Mutating a nanobody against a YwqK family antitoxin

The starting design is a 125-residue nanobody (VHH), modelled with all three of its CDR loops resting on the strands and loops of its target, a bacterial toxin-antitoxin system YwqK family antitoxin.

Target sequence: MNEELVVDGERVDRYANGTVKAVGHVRDGQLDGAWRWYRIDGSLMRTGQFDLGVQVGQWQTFDRTGRLVKTTTFKPRPVA

Starting nanobody: QVQLVESGGGSVQAGGSLRLSCAASGYISSLEVVGWFRQAPGKEREGVAALLVFAGVTYYADSVKGRFTVSLDNAKNTVYLQMNSLKPEDTALYYCAADDDMVKEDHFSNDYAYWGQGTQVTVSA

A model of the two together, with the target as the first chain:
Amino acid sequence: MNEELVVDGERVDRYANGTVKAVGHVRDGQLDGAWRWYRIDGSLMRTGQFDLGVQVGQWQTFDRTGRLVKTTTFKPRPVA
Amino acid sequence: QVQLVESGGGSVQAGGSLRLSCAASGYISSLEVVGWFRQAPGKEREGVAALLVFAGVTYYADSVKGRFTVSLDNAKNTVYLQMNSLKPEDTALYYCAADDDMVKEDHFSNDYAYWGQGTQVTVSA
Repeated sequence: MNEELVVDGERVDRYANGTVKAVGHVRDGQLDGAWRWYRIDGSLMRTGQFDLGVQVGQWQTFDRTGRLVKTTTFKPRPVA
Repeated sequence: QVQLVESGGGSVQAGGSLRLSCAASGYISSLEVVGWFRQAPGKEREGVAALLVFAGVTYYADSVKGRFTVSLDNAKNTVYLQMNSLKPEDTALYYCAADDDMVKEDHFSNDYAYWGQGTQVTVSA
């Protein structure tokens, strides 16, 4: 169990059976950059990206056979 | 199926605080976003706050920013809405909502998959 990996860097979340659930990066304590999600059977569920915690850019959802079924596009992170 | 039950509503004077709770039960392992909505008499239901469960990111309507805070207790499967500095305009029936897909263009749309029955909040002058 990698619960101690709450710091910046690569993060891997897993289902109880050990298979990968989500993988991506953390920066400044927030999700950042490209992220991928998988179903418990190992099939790719979703790709997307964050800009320091904010959903940005194109997000794609796939069915269990690998077919793209949804695309959602988010605006860039607002400039402070 | 997922069931949501709100509690914590009541009457309070302007300037007061209340904390609403939303207990989730059923098959909740896939819930990815939780939202709080409200409906005042004669008005359409509007989004108040949302929490993206995976990312921990929160969104608030402009009318409540700085006064309301949404949070989640994963161990209890309970979402909270802390409401401070309440105004008479906050009087409404407050609903908890949840969805299994956090990829929403508008987190305050009424297209959430699961809804509670609401808890009344009344703020008197």

Residues are numbered sequentially along each chain, not by an antibody scheme. In the binder's CDR1, E32 forms a salt bridge with target R46. In CDR2, L52 lies against target Q55, F54 against target A22, L31, W35 and W37, A55 against target L31 and F50, and V57 against target G53. In CDR3, D101 pairs with target R46 and K70, and M102 touches target W37, R46 and W59. Binder V103 meets target R46, W59, T72 and F74 and makes a backbone hydrogen bond to K70, while binder H107 hydrogen-bonds to target Q55.

All structures and effects on binding described here come from computation, not from measurement. Each candidate is made from, and compared with, the best design so far, called the reference.

What happens when A55M, M102I and V103I are made in the starting design?

Prediction: The candidate is much less likely to bind, by the model, and has no reliable pose. Binder A55 grows beside target L31 and F50, while both CDR3 residues lying on target R46 and W59 change shape. The side chains stay hydrophobic, so poor fit is a plausible cause, though no one mutation can be blamed. The starting design remains the reference.

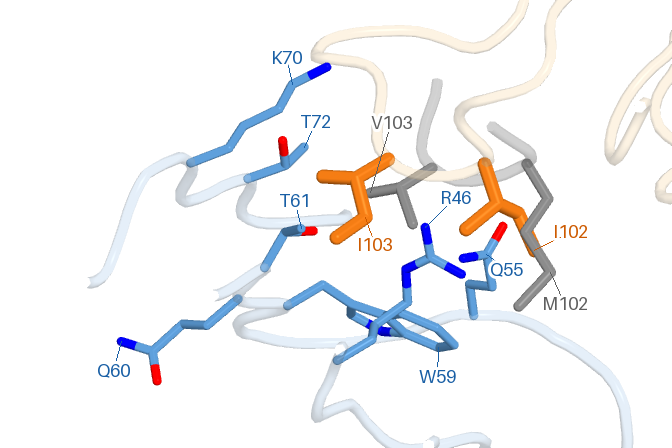
V103I and M102I near target R46, W59, K70 and T72, with old side chains in gray, new ones in orange and target residues in blue. Dashes in these pictures mark polar contacts in a single prediction; only those that persist from model to model count as bonds in the text.

How do D101E, M102L and E105Q in CDR3 fare?

Prediction: This candidate is predicted to bind better and becomes the reference. The pose shifts. Binder E101 keeps the salt bridge to target K70 but not to R46. Binder L102 sits against target R46 and F74 and makes a backbone hydrogen bond to T72, which binder V103 no longer leans on. Where binder E105 only grazed target F74, Q105 rests on target V54 and F74 and hydrogen-bonds to the backbone of Q55 and K75. An amide can donate hydrogen bonds as well as accept them, which may suit these loops, but the gain belongs to the three mutations together.

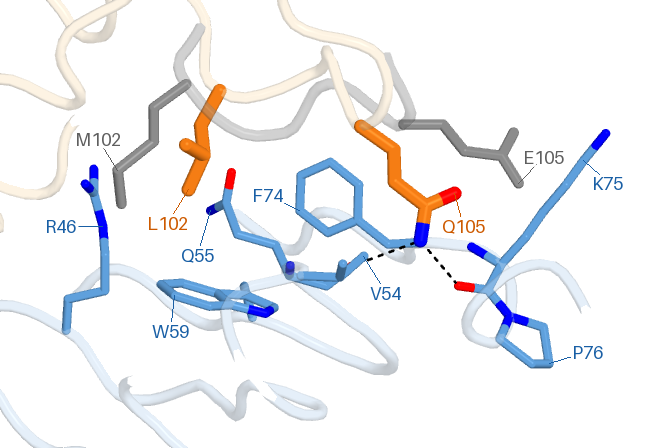
M102L and E105Q among target R46, V54, Q55, F74 and K75, with the old binder laid onto the new pose.

What do E32D, D99Q, K104N and S109A do?

Prediction: The predicted effect is positive, and all four are carried forward. The shorter binder D32 retains the salt bridge with target R46. Binder positions 99 and 109 have no lasting contact before or after, and N104 brushes target F74 where K104 brushed both Q55 and F74. Binder L102 gains packing against target T72, but these small differences do not clearly explain the result.

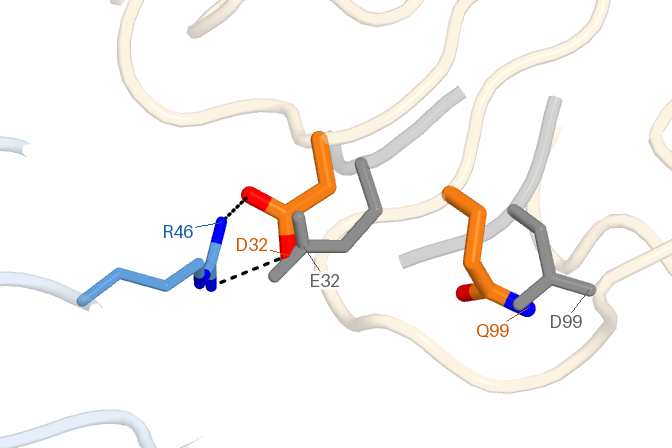
E32D and D99Q, shown with target R46.

What follows from combining D32N, A55L and V57R?

Prediction: They are expected to reduce affinity sharply, and the model cannot place the binder with confidence. In the reference, binder A55 now sits against target W37, and binder V57 against target L31 and F50. The candidate enlarges both, brings a charge to that hydrophobic patch, and removes the charge that paired with target R46. Any of these could contribute, and none is kept.

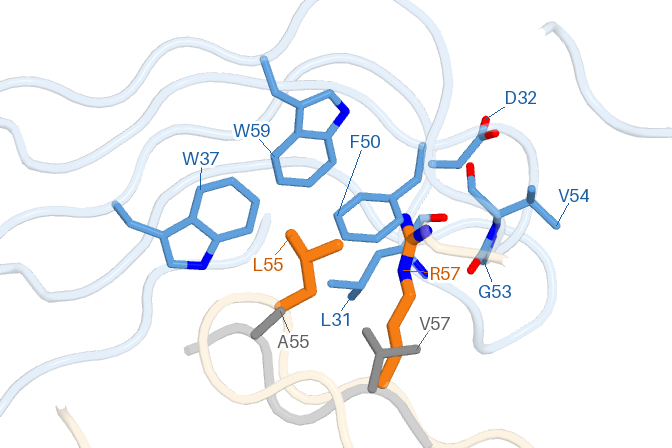
A55L and V57R laid onto the earlier pose, near target L31, W37 and F50.

How does the binder respond to L52D, F54L, V57S and L102Y?

Prediction: It is far inferior by the score, with no dependable pose, so the reference stands. There, binder L52 touches target F50 and Q55, while binder F54 lies among target W37, M45, R46 and W59 and makes a backbone hydrogen bond to W37. Polar residues at binder 52 and 57 probably cover target F50 poorly, but the lost ring at 54 and the added ring at 102 may matter too.

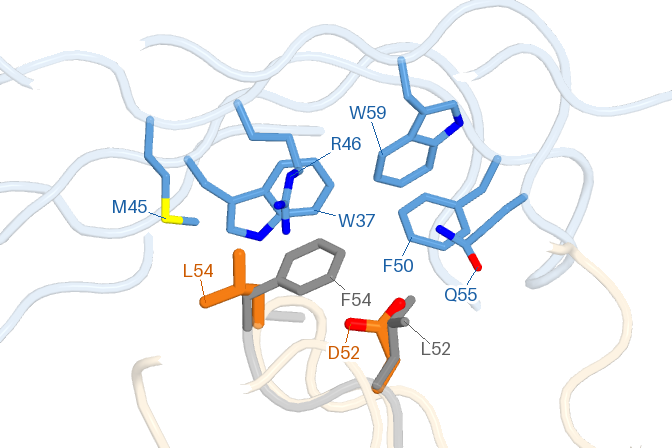
F54L and L52D laid onto the earlier pose, with target W37, M45, F50, Q55 and W59.

What about F54H, E101N, L102R and Q105P?

Prediction: The predicted effect is strongly negative, and no clear binding arrangement emerges. Binder N101 lacks the charge that paired with target K70, and binder R102 puts a positive charge where leucine touched target R46. Proline lacks the amide of binder Q105, and histidine is smaller and more polar than binder F54. These effects cannot be separated, and the set is dropped.

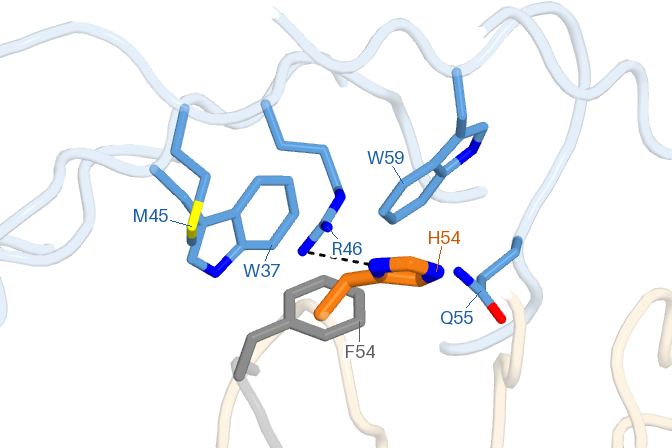
F54H beside target W37, M45, R46 and W59.

What does A55L do on its own?

Prediction: The binder is predicted to bind much worse, and alanine stays. Its methyl group sits against target W37 in the reference, whereas the leucine variant has no trustworthy pose. The likely reading is that there is little room here. This mutation alone could account for the earlier loss with D32N and V57R, so their own effects remain unknown.

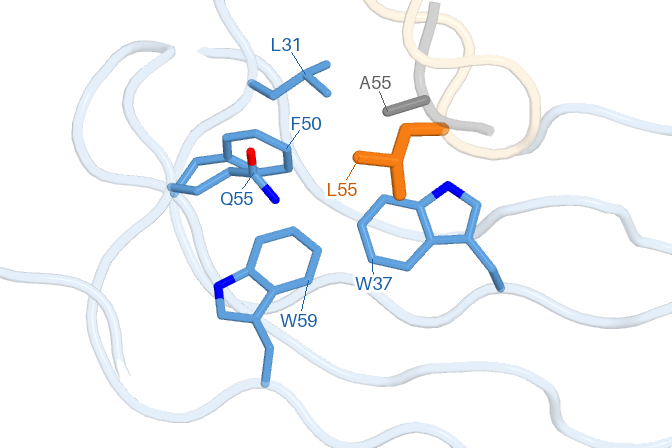
A55L with target L31, W37 and F50.

Where do L52A, Y59Q and L102V lead?

Prediction: The model finds binding far less likely and settles on no pose, so none is retained. Shortening the two leucines may weaken the packing of binder 52 on target F50 and Q55, and of binder 102 on target R46, W59 and T72. Binder Y59 hydrogen-bonds to the backbone of target G53, which glutamine may not reach.

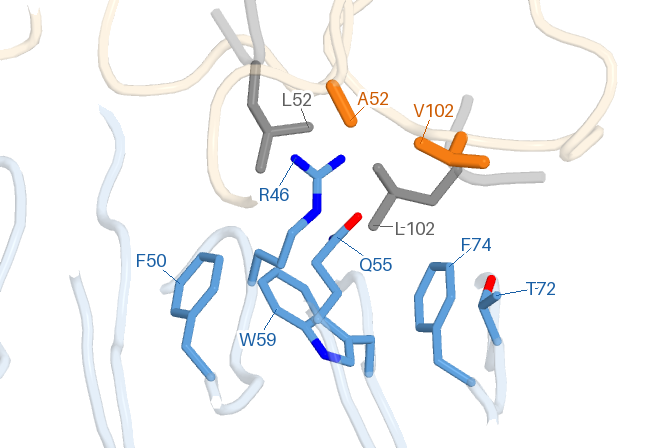
L102V and L52A near target R46, F50, Q55, W59 and T72.

How does F54W alone compare with the reference?

Prediction: It is greatly inferior by the score, and phenylalanine is kept. The contacts of binder F54 with target W37, M45, R46 and W59 give way to an uncertain placement. Tryptophan is also aromatic, so the result suggests that the size and shape of the ring matter at this site.

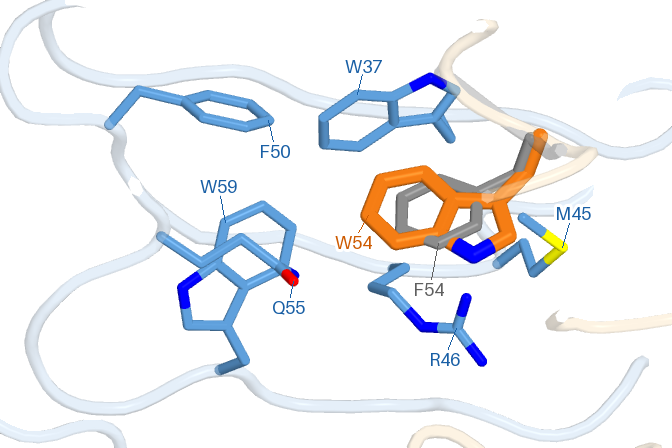
F54W among target W37, M45, R46, F50 and W59.

What is the effect of F54Y, A55R, E101I and L102F?

Prediction: A large drop in affinity is expected, and the reference is unchanged. With no reliable pose, the reasons can only be inferred. Binder I101 cannot form a salt bridge with target K70, and the other mutations all add bulk around target W37, R46 and W59, including a long arginine where leucine was already disfavored.

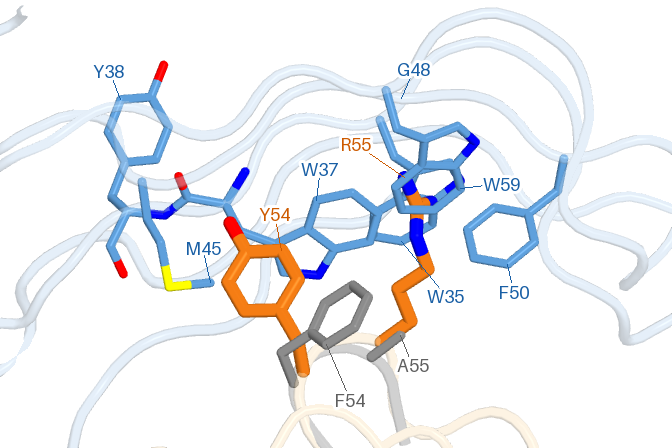
F54Y and A55R laid onto the earlier pose, near target W35, W37, M45 and F50.

What comes of the single mutation L52F?

Prediction: Its predicted effect is heavily negative, so leucine remains. Binder L52 fits against target F50 and Q55, but the phenylalanine variant cannot be confidently positioned. An aromatic neighbor does not guarantee useful stacking, and a rigid, flat ring may fit this space less well than a branched chain.

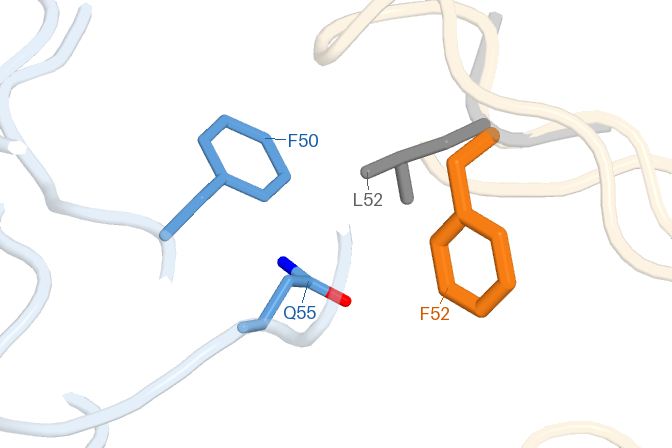
L52F laid onto the earlier pose, beside target F50 and Q55.

How do F54Y, N104Y and H107V perform together?

Prediction: The candidate is predicted to bind far worse, lacks a clear pose and is set aside. Valine cannot replace the side-chain hydrogen bonding of binder H107, whose partner is target Q55. Tyrosine adds a hydroxyl at binder 54 and bulk at binder 104, which had only skimmed target F74. Which change matters most is unresolved.

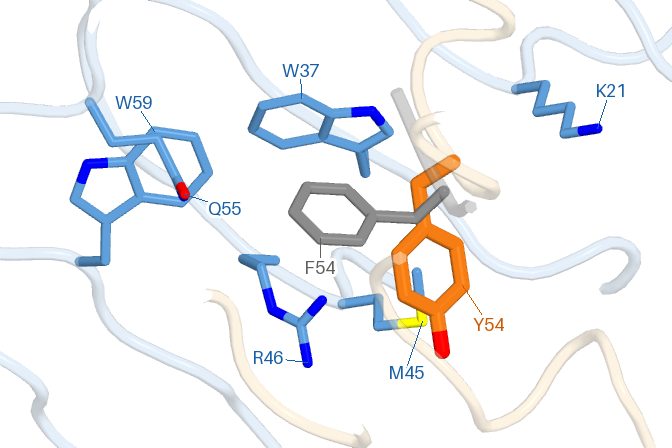
F54Y with target K21, W37, M45, R46 and W59.

What if D32N, Y59F, L102V and N104G are introduced?

Prediction: By the model, binding becomes much less likely, with no convincing pose, and the reference holds. Two similar-looking replacements remove working groups: the charge of binder D32 that pairs with target R46, and the hydroxyl of binder Y59, a residue bonded to the backbone of target G53. Valine also shortens binder 102, and glycine may loosen CDR3.

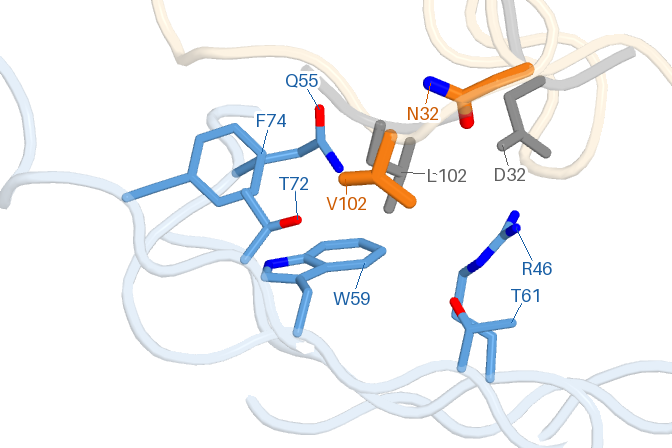
L102V and D32N near target R46, W59, T72 and F74.

How does F54I fare by itself?

Prediction: It is expected to reduce affinity greatly and is not adopted. The model no longer finds a definite pose. Isoleucine is hydrophobic but branches near the backbone, and it probably cannot reproduce the flat surface that binder F54 offers to target W37, M45, R46 and W59.

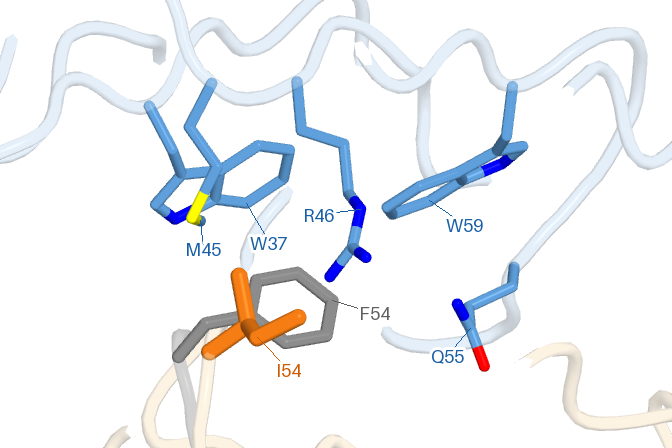
F54I laid onto the earlier pose, among target W37, M45, R46 and W59.

What results from L31I, E101D, L102M and H107L in the binder?

Prediction: This candidate is far inferior by the score and is discarded. The shorter binder D101 hardly reaches target K70. Binder M102 still touches target W59 but loses R46 and T72, including the backbone hydrogen bond. Binder L107 loses the bond to target Q55, while binder 31 has no steady contact either way. The thinner CDR3 interface plausibly explains the decline.

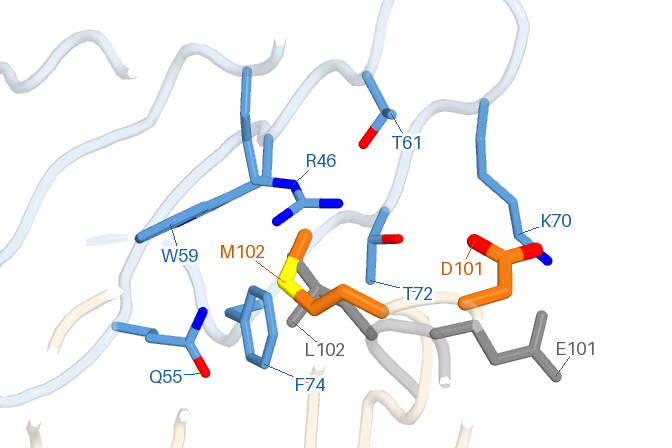
L102M and E101D with target R46, W59, K70 and T72.

What do L52W, F54M, A55I and V57W do to CDR2?

Prediction: The predicted effect on binding is very negative, and all four are left behind. No pose is well supported. Three side chains grow where the loop meets target L31, W37, F50 and Q55, and binder 54 loses its ring. Crowding may outweigh any benefit from the extra hydrophobic surface.

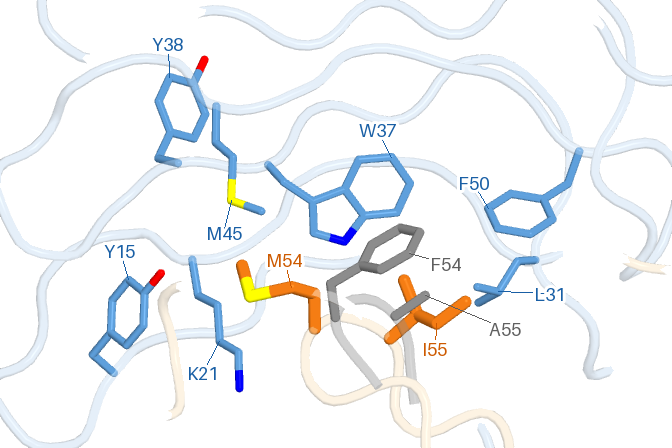
F54M and A55I near target L31, W37, M45 and F50.

What does D111G in CDR3 change?

Prediction: It is expected to enhance affinity and joins the reference. Neither aspartate nor glycine makes steady contact with the target here. Elsewhere, binder Q105 regains packing against target V54, and binder L102 loses its packing against target T72 while keeping the backbone hydrogen bond. Direct contacts do not explain the gain, which may reflect altered loop flexibility or the removed charge.

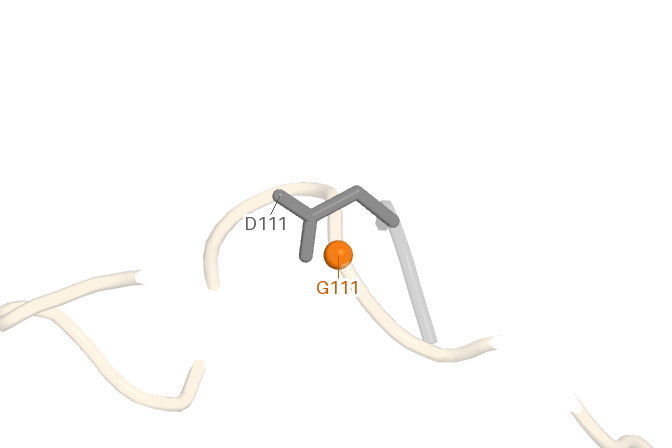
D111G, with no target residue close enough to be drawn.

The best design overall carries E32D, D99Q, D101E, M102L, K104N, E105Q, S109A and D111G. It is predicted to bind far better than the starting design, and its modelled interface is moderately confident.

Final nanobody: QVQLVESGGGSVQAGGSLRLSCAASGYISSLDVVGWFRQAPGKEREGVAALLVFAGVTYYADSVKGRFTVSLDNAKNTVYLQMNSLKPEDTALYYCAAQDELVNQDHFANGYAYWGQGTQVTVSA

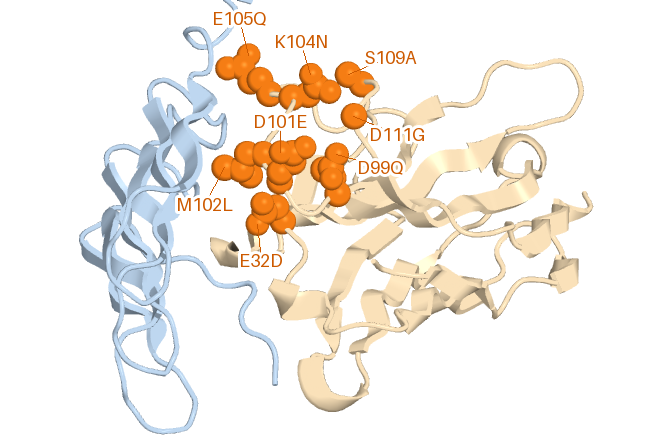
The whole final complex, with the target in pale blue, the binder in pale orange and the side chains that differ from the start as orange spheres.

For this target, the predictions favor a closely fitted hydrophobic CDR2. That means phenylalanine at binder 54 against target W37, M45, R46 and W59, a small alanine at binder 55 beside target W37, and leucine at binder 52 against target F50 and Q55. Single mutations support these three preferences. Binder V57 covers target L31 and F50, and binder Y59 bonds to the backbone of target G53.

Around this patch, the predictions favor acids at binder 32 and 101, with aspartate facing target R46 and glutamate reaching target K70. They also favor leucine at binder 102 against target R46 and W59, glutamine at binder 105 for the backbone of target Q55 and K75, and histidine at binder 107 for target Q55. These choices, like those at binder 57 and 59, were tested only in combinations and are less certain. Glycine at binder 111 is favored without a steady contact of its own.

The predictions argue against enlarging binder 52 or 55 and against replacing binder F54, even with another aromatic or hydrophobic residue. More tentatively, they argue against removing the charges and hydrogen-bonding groups around the hydrophobic center.